User: The target is the HPr-rel-A system PqqD family peptide chaperone from Comamonadaceae.

Target sequence: MAWQLNELASLHWRCWSGEWAVFDVGSGQTHQMDTFTATTLMMLEAGPQDLPALGAQVADELQLPNNAELSSVLINTLEQLVSVGLIESTAP

Starting minibinder sequence: SLKEEKLEKKEVEMKEVFASFFTSGSPEEGLKKIVKKVEEFNKEVGENEKISEIIEELKKLIKDPEFPKFKKLKQEFLKVLKEKIKKN

The two are predicted to dock like this:
Amino acid sequence: MAWQLNELASLHWRCWSGEWAVFDVGSGQTHQMDTFTATTLMMLEAGPQDLPALGAQVADELQLPNNAELSSVLINTLEQLVSVGLIESTAP
Amino acid sequence: SLKEEKLEKKEVEMKEVFASFFTSGSPEEGLKKIVKKVEEFNKEVGENEKISEIIEELKKLIKDPEFPKFKKLKQEFLKVLKEKIKKN
Repeated sequence: MAWQLNELASLHWRCWSGEWAVFDVGSGQTHQMDTFTATTLMMLEAGPQDLPALGAQVADELQLPNNAELSSVLINTLEQLVSVGLIESTAP
Repeated sequence: SLKEEKLEKKEVEMKEVFASFFTSGSPEEGLKKIVKKVEEFNKEVGENEKISEIIEELKKLIKDPEFPKFKKLKQEFLKVLKEKIKKN
């Protein structure tokens, strides 16, 4: 299973005091999120990726251990991003 | 080997510095920290011209941070780091 940006998504980022916001031109919505979620979404701007690839990139960019806890948080993060319409899952 | 251990240690150290792009209060604040650390490294290695160019590009990003440009500059720096340590 892989994830990708919603086809219509066009993202403009802002960050202040460790809080992130993204304006999605495609939906006209603004989404606030934490650093982990913002980093995950930024990795997906480069193209569709599966869980191992996302985990490796997020772990590398944030310098976190790439372990089961990170994978669990990442799964929850992806589900939240799907629920708000920013990304969609793809069947390989 | 000691050179491979030194390379791995310095690479991890600098990756932690570059994580400041995401982990500081803003990308602008993170980039300022990154520039300072890369400048310190550049003085230690004798002010390499490629690293100096990377520093100037990082300074430009402070005013308008963009992740794709940041990622490219990070990768270019890490490549130069690996080359410098291998030759020493």

Reply: All structures and binding outcomes here are predictions, with no measured affinities behind them.

User: What does p.Phe22Leu do to the binder?

Reply: It is expected to enhance affinity, and this candidate becomes the parent, the design that further substitutions build on. In binder helix 1, Phe22 lies against the target's Trp20, Thr39, Met42, Glu61 and Leu62. Leucine keeps the hydrophobic contacts with Trp20, Met42 and Leu62, while binder Lys71 gains a salt bridge to target Glu61. The smaller side chain may fit this patch more comfortably and leave room for that charge pair.

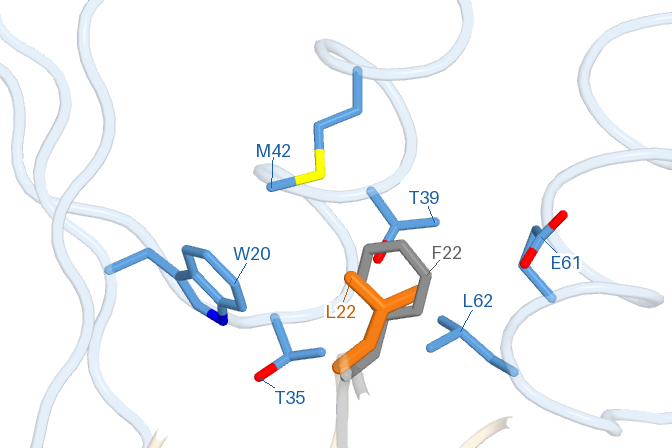
Binder p.Phe22Leu is shown with the old side chain in gray, the new one in orange, and target residues including Trp20, Met42 and Leu62 in blue. Each close-up shows one of several predicted models, with close polar atoms joined by dashes; the text goes by what most predictions agree on, which may be fewer bonds.

User: What about p.Lys74Met?

Reply: A large reduction in affinity is expected, so the parent stays. Lys74, in binder helix 4, forms salt bridges with target Asp60 and Glu61. With methionine there, no reliable binding pose emerges, plausibly because it has similar length but no charge to offer these acids.

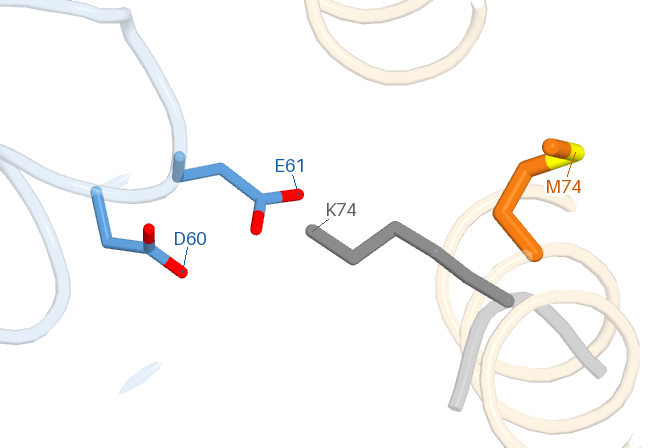
Binder p.Lys74Met appears beside target Asp60 and Glu61.

User: How does p.Glu16Phe fare?

Reply: It is expected to reduce affinity sharply and is dropped. Glu16 in binder helix 1 rests against target Gln63, and so does phenylalanine, so the contacts do not explain the loss. A large hydrophobic ring may be poorly suited to this polar spot.

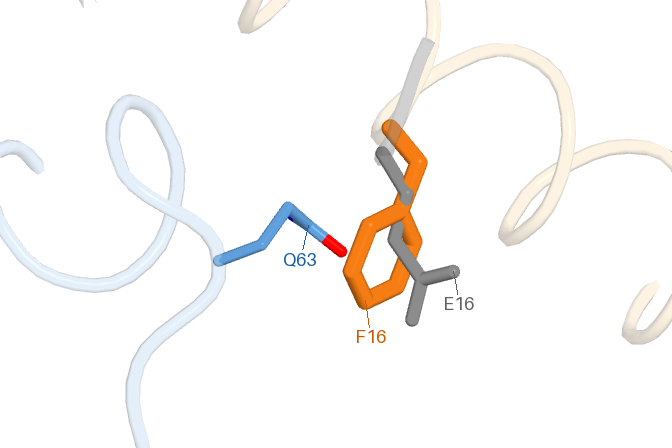
Binder p.Glu16Phe is drawn with target Gln63.

User: And p.Lys15Gly + p.Ala19Glu?

Reply: Together they are expected to reduce affinity greatly, and neither is kept. In the parent's helix 1, Lys15 pairs with target Asp60 and touches Gln63, while Ala19 just grazes target Glu61, Leu62 and Gln63. The candidate cannot be placed with confidence. A lost salt bridge, a helix loosened by glycine or a new acid near target Glu61 could each contribute.

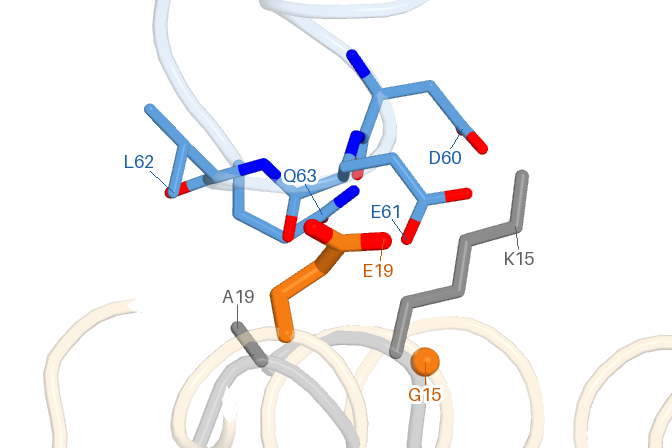
Binder p.Lys15Gly + p.Ala19Glu is overlaid on the parent's pose, near target Asp60, Glu61, Leu62 and Gln63.

User: What happens with p.Gly25Asp + p.Lys87Asn?

Reply: This pair is expected to enhance affinity and gives the new parent. In the binder's loop, Asp25 keeps glycine's backbone hydrogen bonds to the backbone of target Ser17 and Gly18, and adds packing against Ser17. Binder position 87, in helix 4, has no stable target contact either way, and binder Lys74 loses its bridge to target Asp60. The added packing may help, but neither substitution can be credited alone.

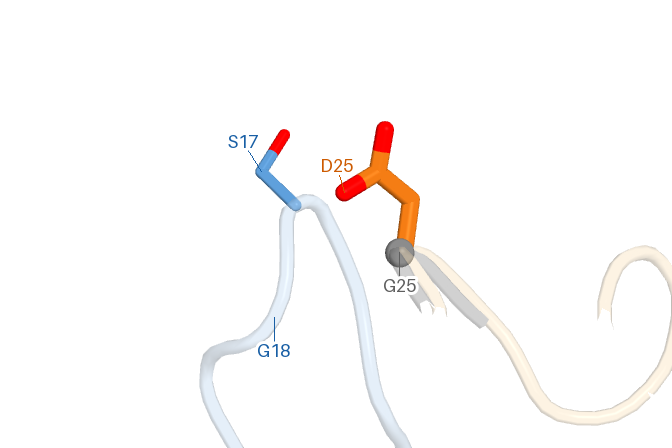
Binder p.Gly25Asp is shown next to target Ser17 and Gly18.

User: What is the effect of p.Phe67Asp?

Reply: Expected affinity falls steeply, so Phe67 stays. From binder helix 4, its ring sits against target Met42, Met43 and Glu61. The aspartate candidate has no dependable pose, probably because a short, charged side chain cannot cover the methionines and would repel the glutamate.

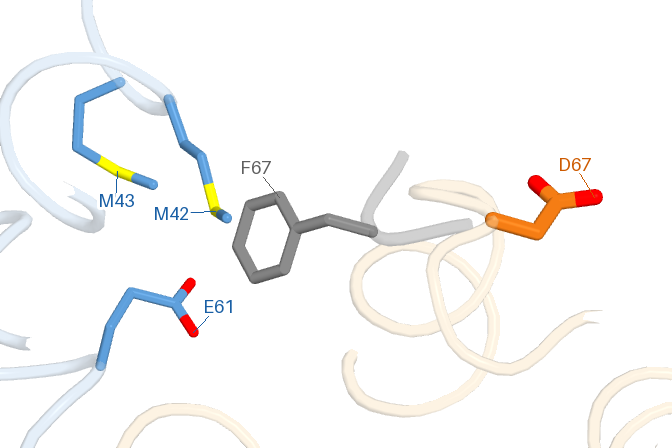
Binder p.Phe67Asp is superimposed on the parent's pose, with target Met42, Met43 and Glu61.

User: How about p.Glu16Asp?

Reply: Affinity is expected to stay about the same, and the parent is retained. Binder Glu16 leans on target Gln63, whereas the shorter aspartate hardly reaches it. This suggests that close packing here contributes little.

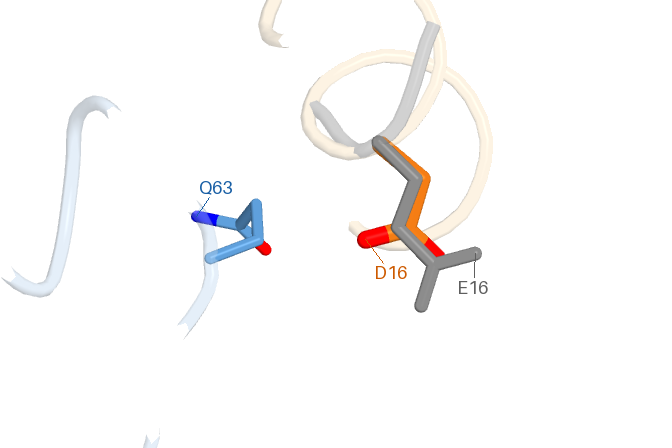
Binder p.Glu16Asp appears with target Gln63.

User: What comes of p.Phe21Met + p.Leu22Phe?

Reply: The combination is expected to reduce affinity greatly and is set aside. In this parent, binder Phe21 only brushes target Trp20, while its helix 1 neighbor Leu22 nestles against target Trp20, Thr39, Met42 and Leu62. The candidate's placement is uncertain. Restoring Phe22 reverses a favorable substitution, but the starting design docks with that residue, so losing Phe21 may also matter.

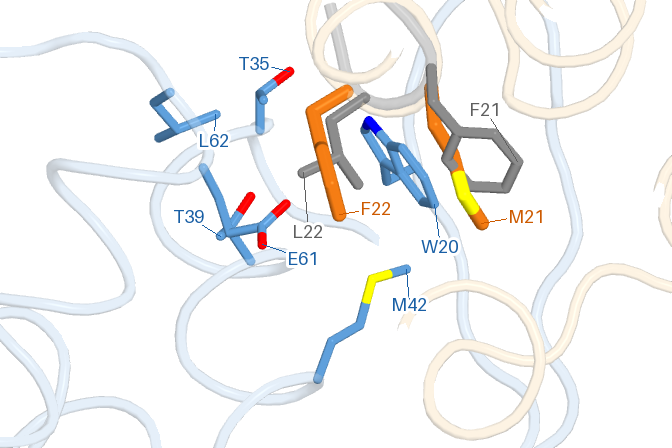
Binder p.Phe21Met + p.Leu22Phe is drawn with target residues including Trp20, Thr39, Met42 and Leu62.

User: And p.Lys86Leu?

Reply: Enhanced affinity is expected, making this candidate the parent. Neither lysine nor leucine at this site in binder helix 4 makes a lasting contact with the target, so the contacts offer no explanation. An effect on the binder's own helix is possible, as leucine favors helical structure.

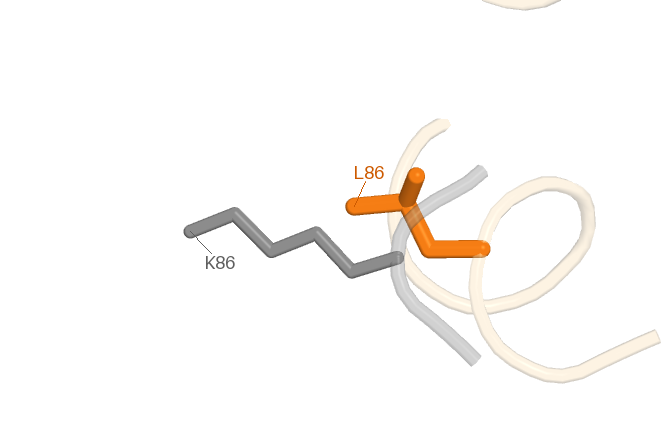
Binder p.Lys86Leu is shown with no target residue near enough to draw.

User: What does p.Lys71Thr do?

Reply: It is expected to reduce affinity severely, and the parent stands. Lys71 reaches from binder helix 4 to form a salt bridge with target Glu61. Threonine is short, neutral and less at home in a helix, any of which might explain why no convincing complex is predicted.

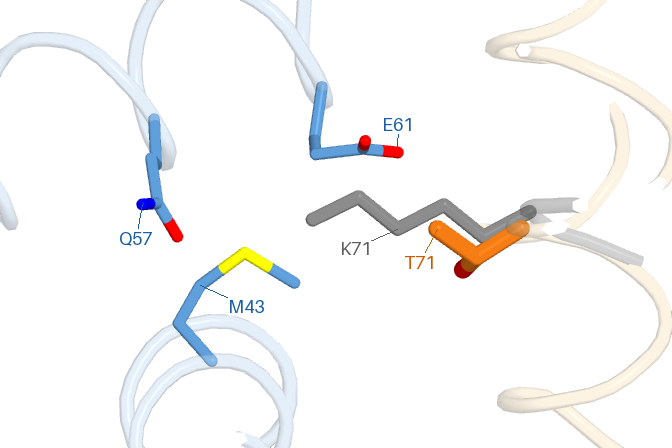
Binder p.Lys71Thr appears with target Met43, Gln57 and Glu61.

User: How does p.Ala19Leu + p.Leu22Tyr compare with the parent?

Reply: A large loss of affinity is expected, so both are discarded. Binder Ala19 touches target Leu62, which also belongs to the patch that binder Leu22 occupies. With both side chains enlarged, the binder has no trustworthy pose. Crowding along this face of helix 1 is a reasonable guess, though each substitution's share is unknown.

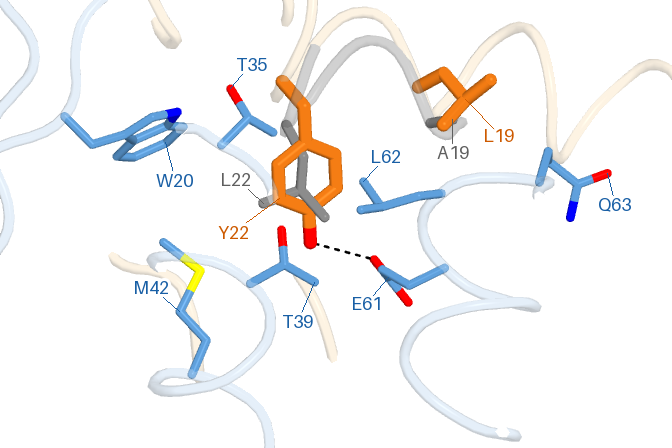
Binder p.Ala19Leu + p.Leu22Tyr is shown among target residues including Trp20, Met42, Leu62 and Gln63.

User: What about p.Glu16Ala + p.Asp25Phe?

Reply: These are expected to reduce affinity and are not carried forward. Binder Ala16 retains only a glancing contact with target Gln63. Binder Phe25 still lies against target Ser17 and bonds to its backbone, but the hydrogen bond to target Gly18 is gone. Since p.Glu16Asp loosens the Gln63 contact at no clear cost, the loop change is the likelier cause, although it is not isolated.

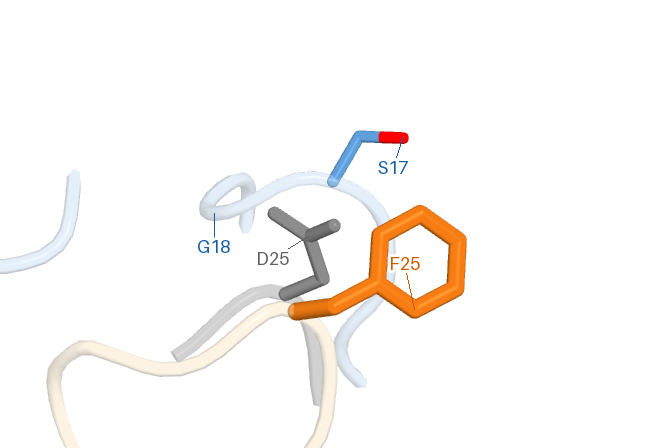
Binder p.Asp25Phe is drawn beside target Ser17 and Gly18.

User: What happens with p.Lys71Met?

Reply: It is expected to reduce affinity greatly, so Lys71 remains. Methionine cannot form the parent's salt bridge to target Glu61, and the binding mode is unresolved. Unlike threonine, it is long and suits a helix, so their shared outcome points to the missing positive charge.

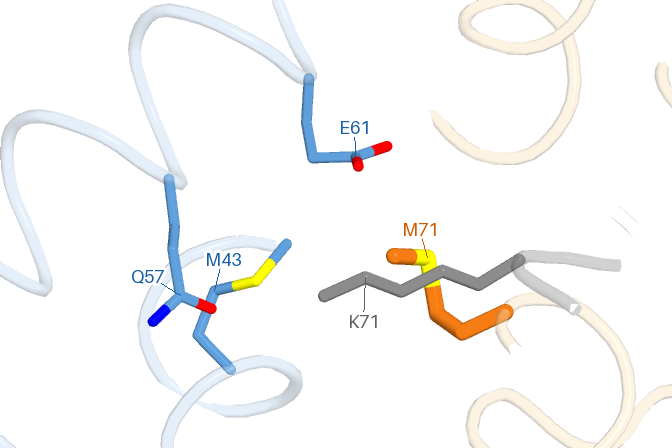
Binder p.Lys71Met is shown with target Met43, Gln57 and Glu61.

User: And p.Lys15His + p.Leu22Trp?

Reply: Expected affinity is much reduced, leaving the parent in place. The candidate has no reliable pose to inspect. Histidine, shorter and mostly neutral, is unlikely to preserve the bridge from binder Lys15 to target Asp60, and tryptophan may crowd the patch around target Trp20 and Met42. This candidate alone cannot separate those effects.

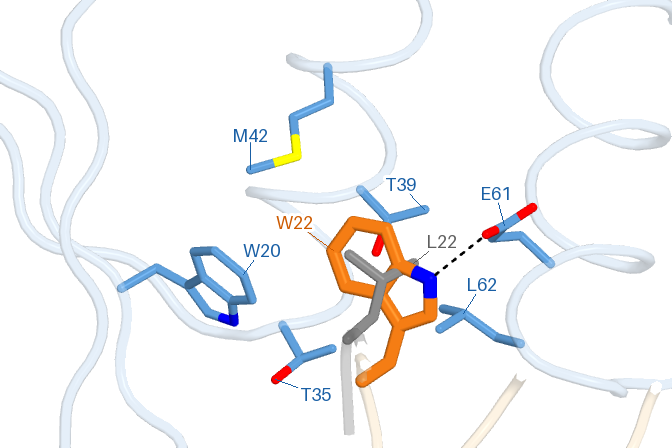
Binder p.Leu22Trp appears with target residues including Trp20, Thr39, Met42 and Leu62.

User: How does p.Glu16Lys + p.Lys36Ser fare?

Reply: No appreciable change in affinity is expected, and the pair is not adopted. Binder Lys16 rests on target Gln63 as glutamate does, while position 36 in binder helix 2 has no persistent target contact before or after. Tolerance of the charge reversal suggests that position 16 need not be acidic.

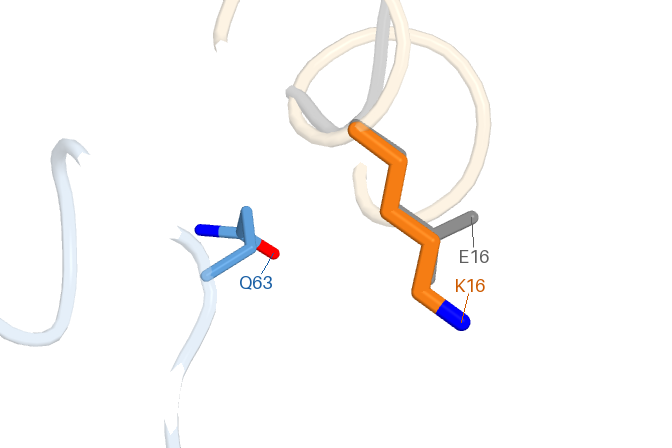
Binder p.Glu16Lys is drawn next to target Gln63.

User: What is the effect of p.Ala19Leu + p.Asp25Pro?

Reply: This candidate is expected to reduce affinity sharply and is dropped. In the parent, Ala19 meets target Leu62, and Asp25 makes backbone hydrogen bonds with target Ser17 and Gly18; the candidate cannot be docked with any certainty. Proline lacks an amide hydrogen and restricts the backbone, which could disrupt that pairing. Leucine at binder position 19, also present in an earlier unfavorable pair, could be too bulky as well.

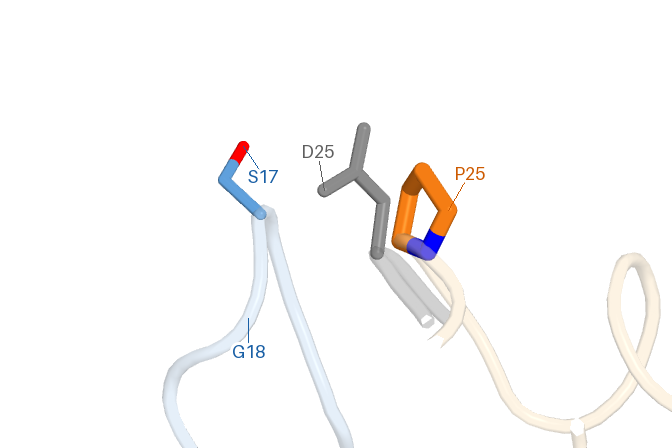
Binder p.Asp25Pro is shown beside target Ser17 and Gly18.

User: What does p.Lys74Tyr do?

Reply: A steep reduction in affinity is expected, so the parent keeps Lys74 and its salt bridge to target Glu61. The tyrosine candidate yields no credible pose. As with methionine at this position, loss of the positive charge is a likely reason.

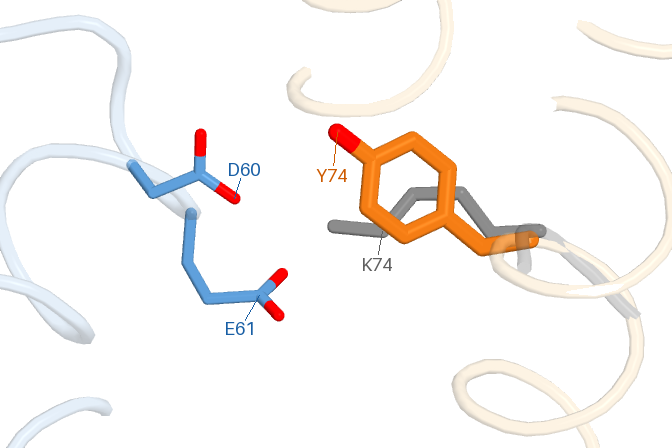
Binder p.Lys74Tyr is overlaid on the parent's pose, near target Asp60 and Glu61.

User: What about p.Leu22Trp by itself?

Reply: It is expected to reduce affinity, and Leu22 stays. Tryptophan keeps leucine's contacts with target Trp20, Thr39, Met42 and Leu62, and adds packing and a hydrogen bond to Glu61. Binder Lys74 regains its bridge to target Asp60, but binder Ala19 loses its packing against target Leu62. The bulky ring may shift helix 1 enough to outweigh the added contacts. The loss is smaller than with p.Lys15His + p.Leu22Trp on the same parent, implying that p.Lys15His does harm in that pair.

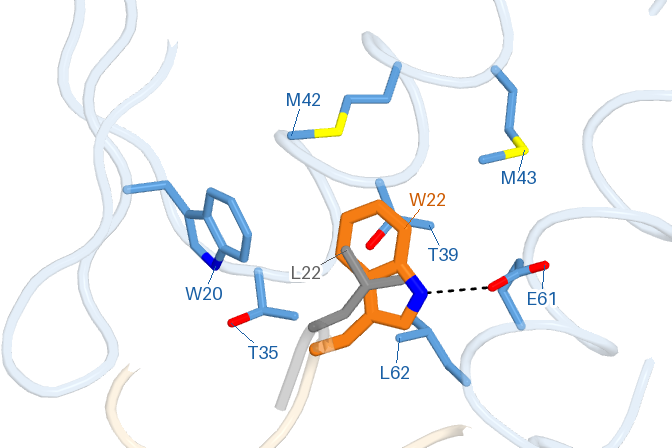
Binder p.Leu22Trp is drawn with target residues including Trp20, Met42, Glu61 and Leu62.

User: And p.Lys74His?

Reply: It is expected to reduce affinity greatly, and the parent is unchanged. Where binder Lys74 pairs with target Glu61, histidine leaves the complex without a well-defined arrangement. It probably lacks both the reach and the steady charge to replace lysine.

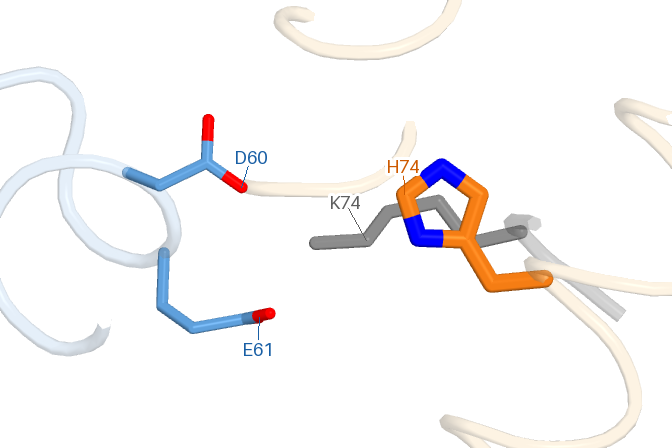
Binder p.Lys74His appears beside target Asp60 and Glu61.

User: Which design ranks best overall?

Reply: It is the one carrying p.Phe22Leu + p.Gly25Asp + p.Lys86Leu + p.Lys87Asn. Together these are expected to enhance affinity greatly over the starting design, and the interface is predicted with confidence.

Final sequence: SLKEEKLEKKEVEMKEVFASFLTSDSPEEGLKKIVKKVEEFNKEVGENEKISEIIEELKKLIKDPEFPKFKKLKQEFLKVLKEKILNN

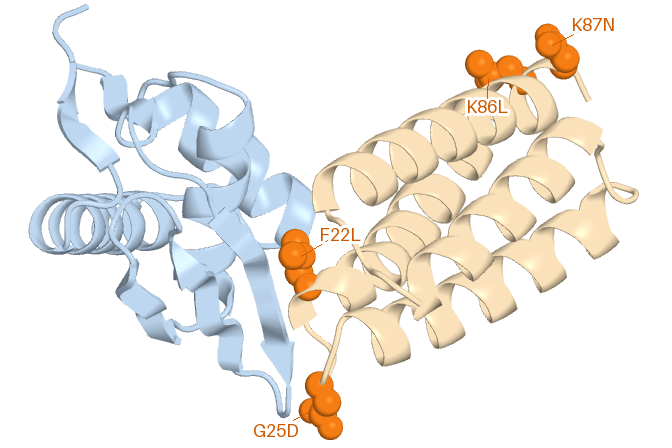
The whole final complex has the target in pale blue and the binder in pale orange, with orange spheres marking side chains that differ from the start.

User: What does this target want from a binder?

Reply: The predictions favor well-fitted hydrophobic contacts bordered by positive charge. At binder position 22, leucine suits the target's Trp20, Thr39, Met42 and Leu62 better than phenylalanine or tryptophan. Binder Phe67 covers target Met42 and Met43, where aspartate fares poorly. A small residue at binder position 19 seems to suit target Leu62, though larger ones appear only in paired substitutions. Binder Pro27 lies against target Cys15 and Trp20, but no candidate varies it.

The target's acidic residues favor binder lysines: Lys15 for target Asp60, and Lys71 and Lys74 for target Glu61. Every candidate that replaces one has much lower predicted affinity, with the clearest evidence at 71 and 74.

In the binder's loop, the predictions favor keeping position 25 backbone-bonded to target Ser17 and Gly18, as aspartate does; candidates with phenylalanine or proline there rank lower, each alongside another substitution. Binder position 16 accepts either charge but disfavors phenylalanine. Overall, the predictions argue against neutralizing the interface lysines, putting charge on the methionine patch or adding bulk to the binding face of helix 1.